# Nanobody substitutions against a DUF3574 domain-containing protein

The surface this nanobody covers is a patch of loops and helices on a DUF3574 domain-containing protein from Planctomycetia, mixing charged side chains with aromatic ones. All structures here are computer models, and each binding effect is predicted by scoring them rather than measured.

Target sequence: MKRKGRRRQSSERVVECSFFIPIRRDANLSDGLPHGSKAWEQLDKAVYDLFEGMTAAPGYHRGFYRDPDTGQRVDDESRQFIVAVPESRLDELRQVLADACGWFFQKCIYLSIAGQVEFVKKP

Starting binder: EVQLVESGGGQVETGGSLRLSCQASGSTDDIEGMAWFRQRPGKEREFVATISSEDGTTTYGSSVKGRFTISRDNAKSTVYLQMNSLKPEDTAVYYCYAVLFGSDSWGQGTQVTVSS

Folding the sequences together gives this model.
Amino acid sequence: MKRKGRRRQSSERVVECSFFIPIRRDANLSDGLPHGSKAWEQLDKAVYDLFEGMTAAPGYHRGFYRDPDTGQRVDDESRQFIVAVPESRLDELRQVLADACGWFFQKCIYLSIAGQVEFVKKP
Amino acid sequence: EVQLVESGGGQVETGGSLRLSCQASGSTDDIEGMAWFRQRPGKEREFVATISSEDGTTTYGSSVKGRFTISRDNAKSTVYLQMNSLKPEDTAVYYCYAVLFGSDSWGQGTQVTVSS
Repeated sequence: MKRKGRRRQSSERVVECSFFIPIRRDANLSDGLPHGSKAWEQLDKAVYDLFEGMTAAPGYHRGFYRDPDTGQRVDDESRQFIVAVPESRLDELRQVLADACGWFFQKCIYLSIAGQVEFVKKP
Repeated sequence: EVQLVESGGGQVETGGSLRLSCQASGSTDDIEGMAWFRQRPGKEREFVATISSEDGTTTYGSSVKGRFTISRDNAKSTVYLQMNSLKPEDTAVYYCYAVLFGSDSWGQGTQVTVSS
């Protein structure tokens, strides 16, 4: 019997991807409130079903900008997720994030693939 | 999949009160939150108030905070907007809005007119 030690289809490069999902629905598309649990559960399920794992960074990532109409500071918060994806399957991740735009009421989702930035939109 | 019907609009004098109702039907168990928006003459639709289905957390637009109260009747899938101390600038069409997983729904709107 040939020794089936290590599986050796690992020659395909796996890249680290991270994406950011605002904790609130976009106020221009919806009500601007935090997402319900179903959206987060669907994201967890979709990524697990495809890639069998995902790491959520602890805490939220804060941002801020000056509202050009009022001059007031606007604070923004997102959750960051990290997933290791084989290069041949990057489009599957893109499709999940495109669907996630609908789940999370976002115009687009920020995606970093090994340091290269994309903004994934609804299909 | 969810239909929203507003009622309770009408005319009222400055300083008066009105209560709007929004009844949801259809897949109401899937609603994650309900809100009121309004569109004043010549203006874009703007946020008024919202209430979360999960924990009842409420949020108000700055121009109505302290004067308007959003509430819900869990048994009837109905959300209310109690509008007190009404001003002429509150004259608008008020729209009920519901958010579900991956979708949303708007009512047809009810007119509120506040006379001087």

Numbering runs sequentially along each chain, without an antibody scheme. Initially, the binder's CDR1 residues D30 and E32 form salt bridges with target K38 and R25, while CDR3 reaches target loop residues S30, D31 and F105 and the helix carrying A39 and Q42. Each candidate is built from and compared with the reference, the best design so far.

## L100S+F101T

Predicted affinity is essentially unchanged by L100S+F101T, so the starting design remains the reference. In CDR3, position 100 only grazes target F105 either way. F101 lies against target K38, A39, Q42 and W103; threonine keeps A39 and W103 and hydrogen-bonds to the A39 backbone, perhaps compensating for the lost ring.

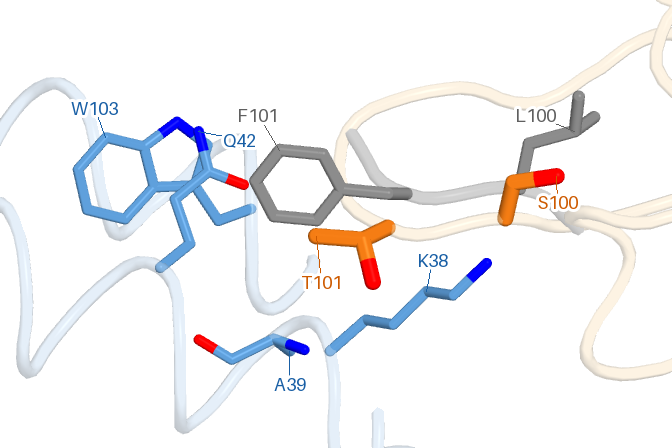
F101T and L100S beside target K38, A39, Q42 and W103, with old side chains gray, new ones orange and target residues blue. In every panel, a dashed line is a polar contact in that particular model; a bond that most other predictions lack is treated as absent in the text.

## D29G+D104M

D29G+D104M increases predicted affinity and becomes the reference. CDR1 position 29 stays marginal to target K38, while CDR3 methionine adds target S30 to the aspartate's F105 contact. Binder E32 gains contacts with target G36 and S37, though some others disappear. An uncharged side chain may suit the F105 region better, but neither substitution is tested alone.

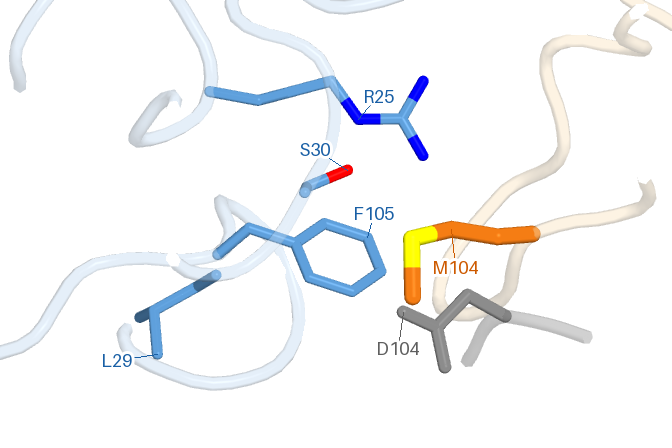
D104M with target R25, L29, S30 and F105.

## Y97H

Y97H is superior by the score and is carried forward. This CDR3 tyrosine hydrogen-bonds to target D31 and touches L33; histidine keeps the D31 interactions and releases L33. The smaller polar ring may fit better beside the carboxylate, although no added contact explains the gain.

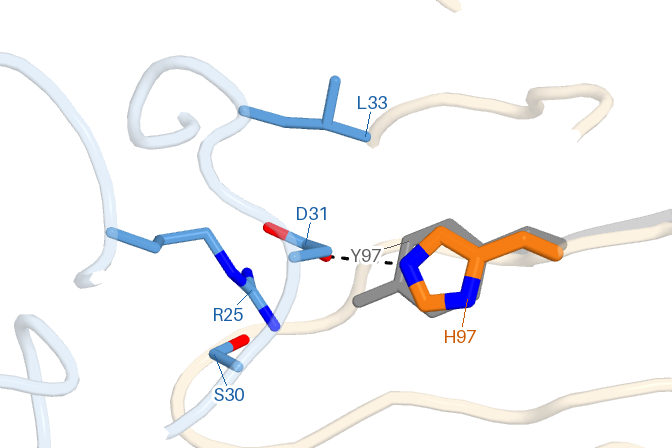
Y97H with target R25, S30, D31 and L33.

## D30E+L100V

Predicted affinity falls sharply with D30E+L100V, which is discarded. Binder position 30 loses its salt bridge to target K38, and position 100 its backbone hydrogen bond to target R25. Binder E32 also lets go of target G36, S37 and K38. Both substitutions look conservative, yet together they appear to unsettle CDR1 and CDR3.

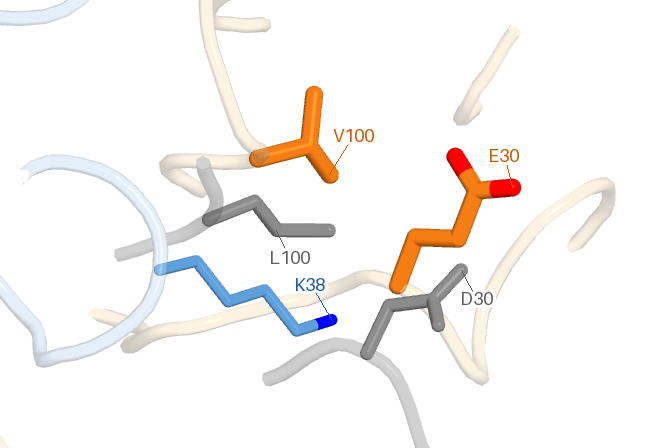
D30E and L100V with target K38.

## G29V+F101Q

G29V+F101Q is far inferior by the score. No reliable binding pose emerges, so new contacts cannot be read. Glutamine replaces the ring resting on target K38, A39, Q42 and W103, and valine may stiffen CDR1; either could be responsible.

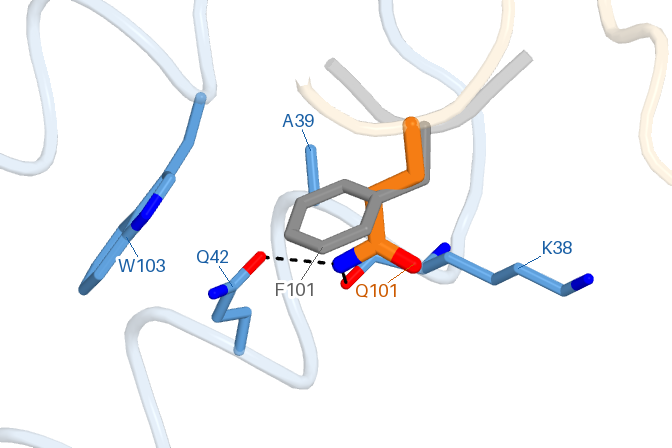
F101Q with target K38, A39, Q42 and W103.

## F101H

F101H alone causes a large decrease in predicted affinity. Histidine still touches target K38 and A39 and hydrogen-bonds to Q42, but no longer reaches W103. Binder D30 also loses its salt bridge. The new hydrogen bond apparently cannot repay these losses.

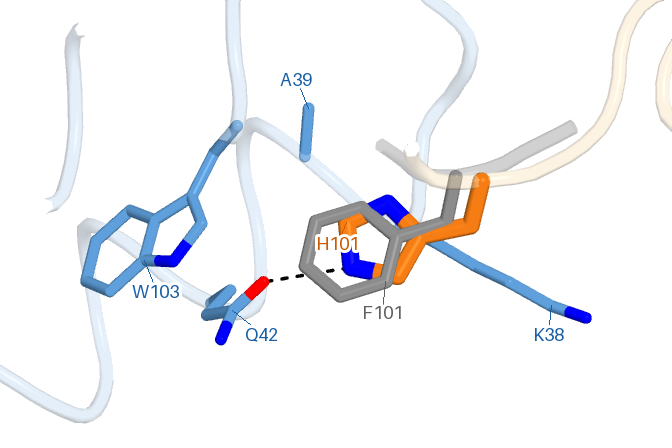
F101H with target K38, A39, Q42 and W103.

## D30E+G102M

With D30E+G102M, predicted affinity increases, and this candidate becomes the reference. Binder E30 preserves the salt bridge to target K38. In CDR3, where glycine offered hardly any contact, methionine settles against target G102 and W103, and binder M104 additionally reaches target D31. Extra nonpolar packing is a plausible explanation, though the pair cannot be separated.

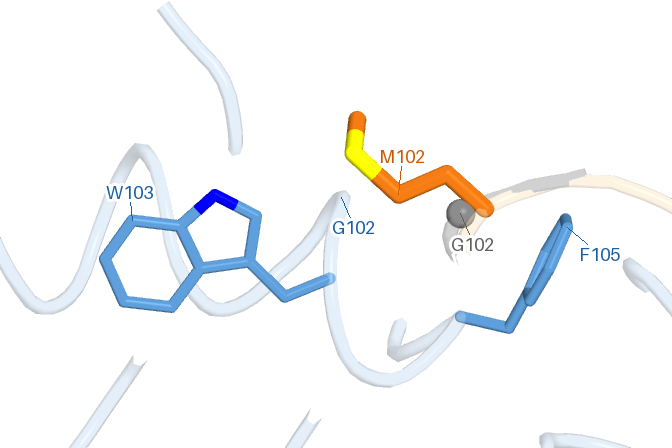
Binder G102M with target G102, W103 and F105.

## V99P+L100F

The score ranks V99P+L100F far below the reference. CDR3 position 99 moves from target L33 to R25, and F100 finds no lasting contact. The backbone hydrogen bonds from binder positions 100 and 103 to target R25 both vanish, suggesting an altered loop shape.

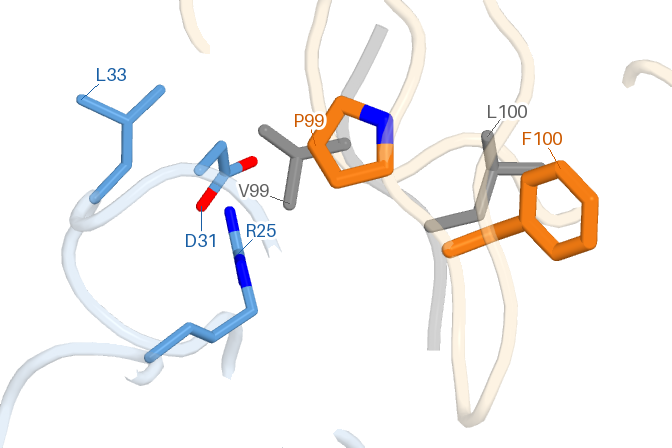
V99P and L100F with target R25, D31 and L33.

## L100W+M102W

Predicted affinity drops steeply for L100W+M102W. Binder W102 touches target A39, Q42 and W103 but leaves target G102, while W100 makes no consistent contact. Both CDR3 backbone bonds to target R25 break, so two bulky rings may be more than this loop can accommodate.

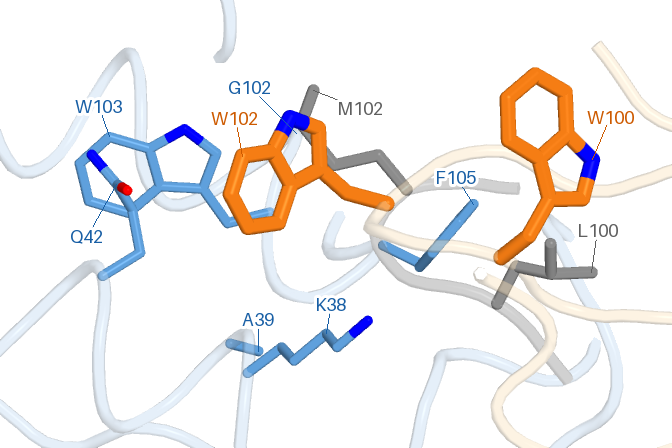
Binder M102W and L100W with target K38, A39, Q42, G102, W103 and F105.

## T50M+E54K

T50M+E54K proves much inferior by the score. In CDR2, methionine turns a faint contact with target L33 into packing on L33 and P34. However, lysine forfeits the hydrogen bonds that binder E54 makes to the side chain and backbone of target S37. A carboxylate can accept such bonds, whereas lysine's charged amine cannot.

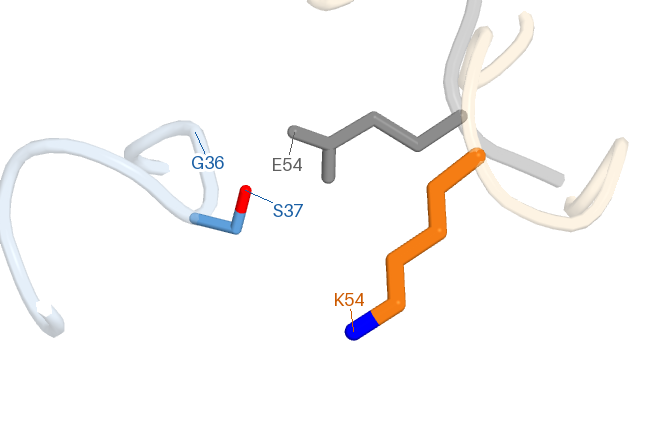
E54K with target G36 and S37.

## F101M

A large loss of predicted affinity follows F101M. Methionine touches the same target residues, K38, A39, Q42 and W103, so local contacts do not explain it. Binder E30 loses its salt bridge and E32 part of its hold, hinting that the flexible chain positions the binder less well.

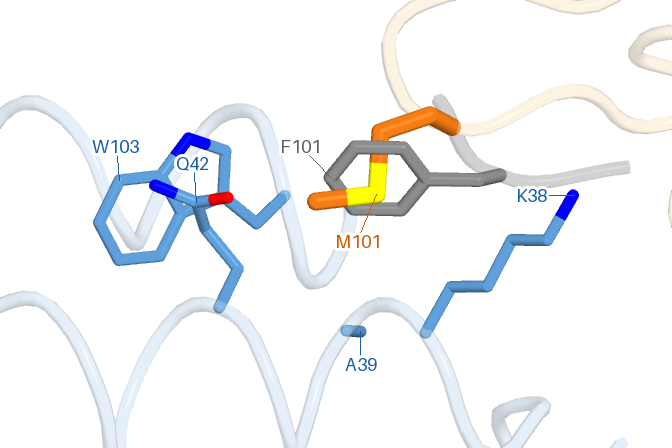
F101M with target K38, A39, Q42 and W103.

## E54L

E54L greatly decreases predicted affinity. Leucine cannot reproduce glutamate's hydrogen bonds to target S37 and finds no stable partner. The binder shifts, and CDR3 loses its backbone bonds to target R25. This single substitution suggests that E54 helps anchor the whole pose.

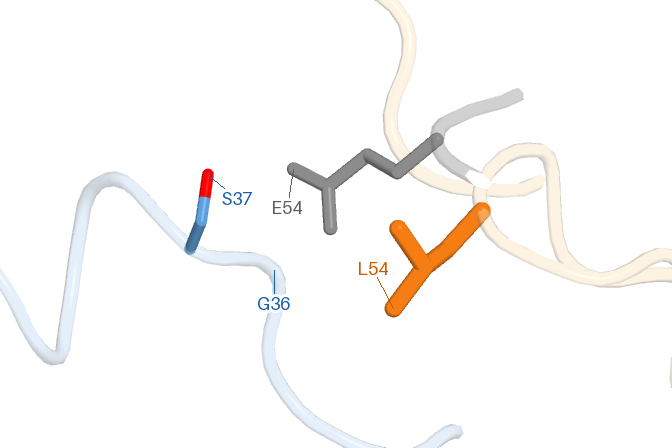
E54L with target G36 and S37.

## V99F

V99F is inferior by the score. Phenylalanine keeps valine's contact with target L33 and adds R25, but binder L100 and S103 lose their backbone bonds to that arginine. The larger ring probably disrupts more than it adds.

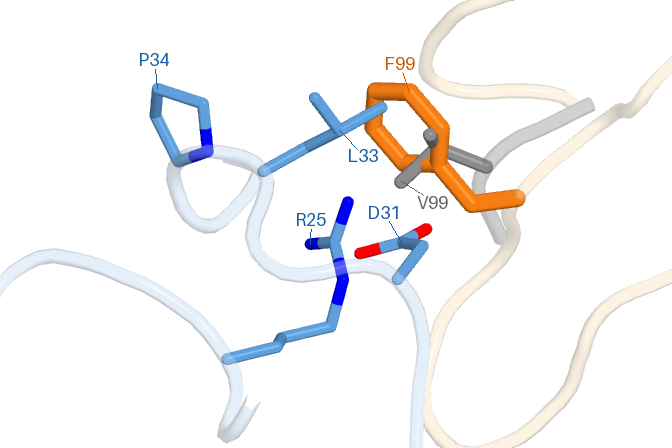
V99F with target R25, D31, L33 and P34.

## E30R+S103N

For E30R+S103N, predicted affinity decreases strongly. Arginine puts a positive charge where binder E30 paired with target K38, and the salt bridge disappears, along with neighboring E32 contacts. CDR3 asparagine loses serine's backbone bond to target R25 and merely brushes F105. Charge repulsion likely contributes, though both substitutions remove an interaction.

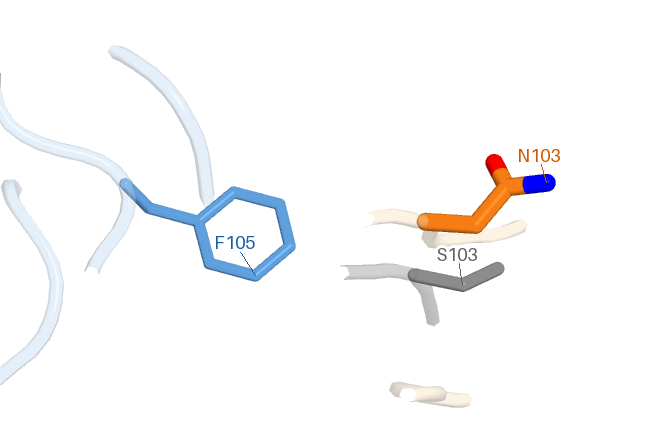
S103N with target F105.

## F101A

F101A lowers predicted affinity severely. Modelling yields no dependable pose. Alanine offers neither the ring's broad contact with target K38, A39, Q42 and W103 nor threonine's hydroxyl, which may leave too little to hold this region.

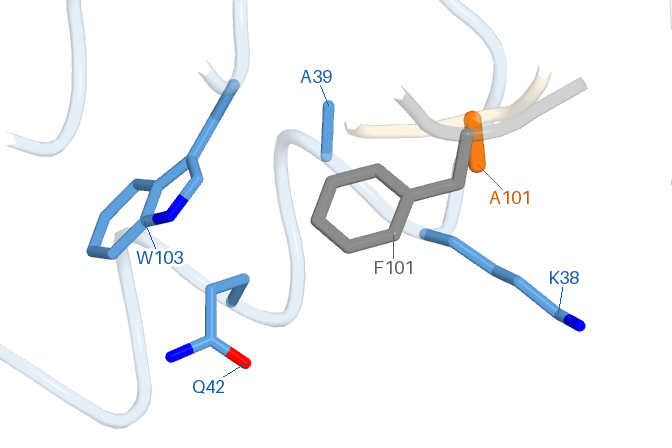
F101A with target K38, A39, Q42 and W103.

## E30D+M104K

By the score, E30D+M104K is far inferior. Binder D30 keeps the salt bridge to target K38 and adds a backbone hydrogen bond. Lysine trades methionine's packing on target S30 and D31 for F105 contact and a bond to the L29 backbone, while binder S103 releases target R25. Since aspartate served earlier references, lysine is the likelier cause, perhaps through its charge near R25.

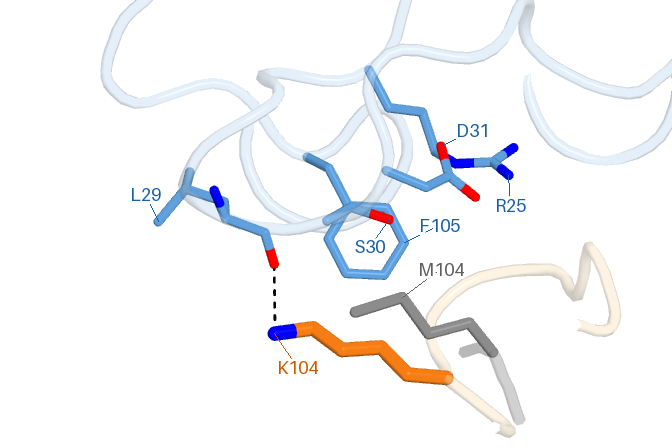
M104K with target R25, L29, S30, D31 and F105.

## L100P+S103R

Predicted affinity declines heavily with L100P+S103R. The pose becomes uncertain. Both original residues bond to target R25 through their backbones; proline may distort that arrangement, and arginine may repel the target's arginine.

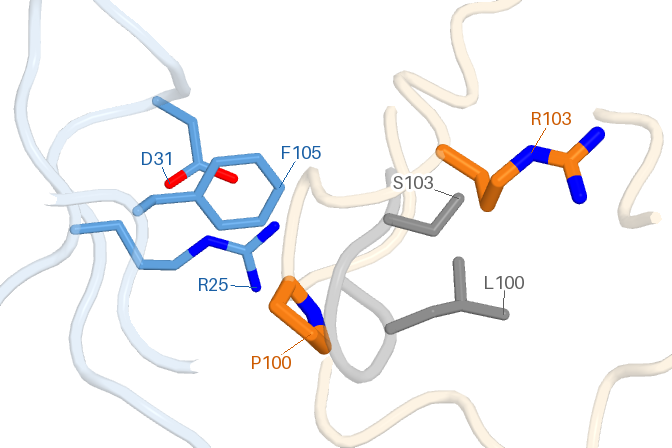
S103R and L100P, laid onto the earlier design's pose, with target R25, D31 and F105.

## T50D+E54P

T50D+E54P scores far worse than the reference. No trustworthy pose is found. Proline removes the carboxylate that engages target S37, and aspartate introduces charge near nonpolar target L33, so either could destabilize the complex.

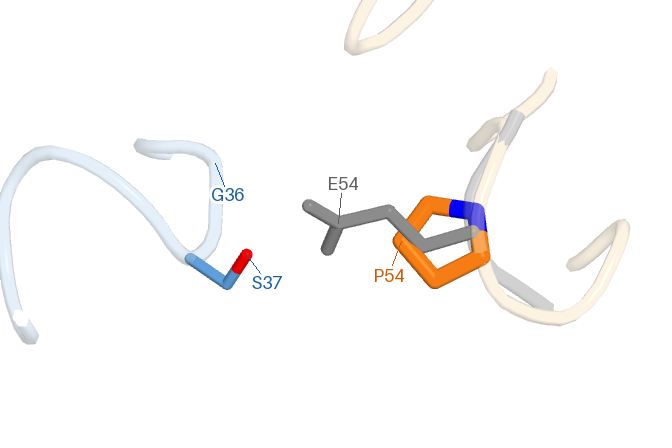
E54P, laid onto the earlier design's pose, with target G36 and S37.

## E30I+M102L

E30I+M102L brings a major decrease in predicted affinity. Leucine retains methionine's contacts with target G102 and W103. Isoleucine cannot form the salt bridge to target K38, and binder E32 loses its hold on target G36, S37 and K38, which points toward the missing negative charge.

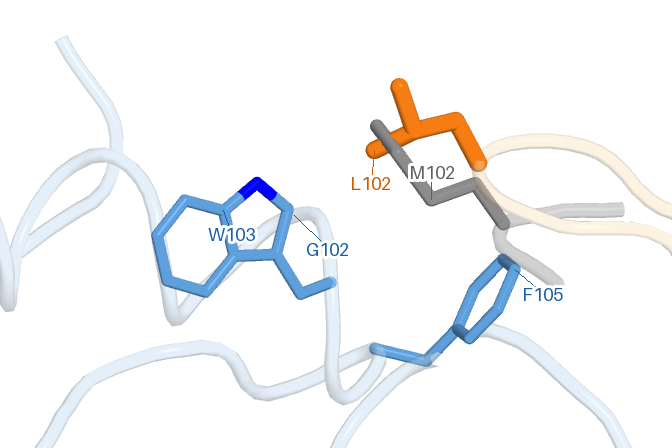
Binder M102L with target G102, W103 and F105.

## The best design

The best design carries D29G+D30E+Y97H+G102M+D104M. It has a confidently modelled interface and far higher predicted affinity than the starting binder.

Final sequence: EVQLVESGGGQVETGGSLRLSCQASGSTGEIEGMAWFRQRPGKEREFVATISSEDGTTTYGSSVKGRFTISRDNAKSTVYLQMNSLKPEDTAVYYCHAVLFMSMSWGQGTQVTVSS

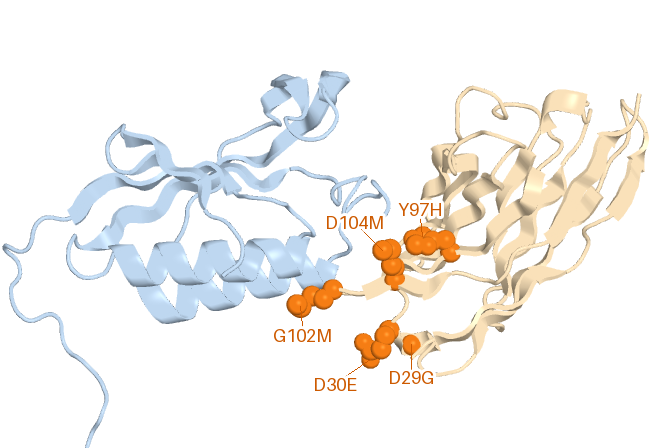
The whole final complex, with the target pale blue, the binder pale orange and side chains that differ from the start as orange spheres.

## What this target wants

The predictions favor acidic binder residues around target G36, S37 and K38: glutamate or aspartate at 30, with glutamate at 32 and 54. At the other polar site, target D31, they prefer binder H97 to tyrosine.

For packing, they favor binder F101 against target K38, A39, Q42 and W103. Histidine, methionine and alanine each fare much worse there, although threonine paired with L100S holds level in the starting design. Methionines at binder 102 and 104, each introduced with another substitution, cover target G102 and W103, and target S30 and D31, respectively. Compact binder V99 joins framework F37 and F47 on target L33, while binder L100 and S103 present their backbones to target R25.

The predictions argue against removing or reversing the charges at binder 30 and 54, placing bulky rings or proline at 99 and 100, and adding positive charge at 103 or 104. New contacts tend not to help when the existing salt bridge or backbone hydrogen bonds are lost.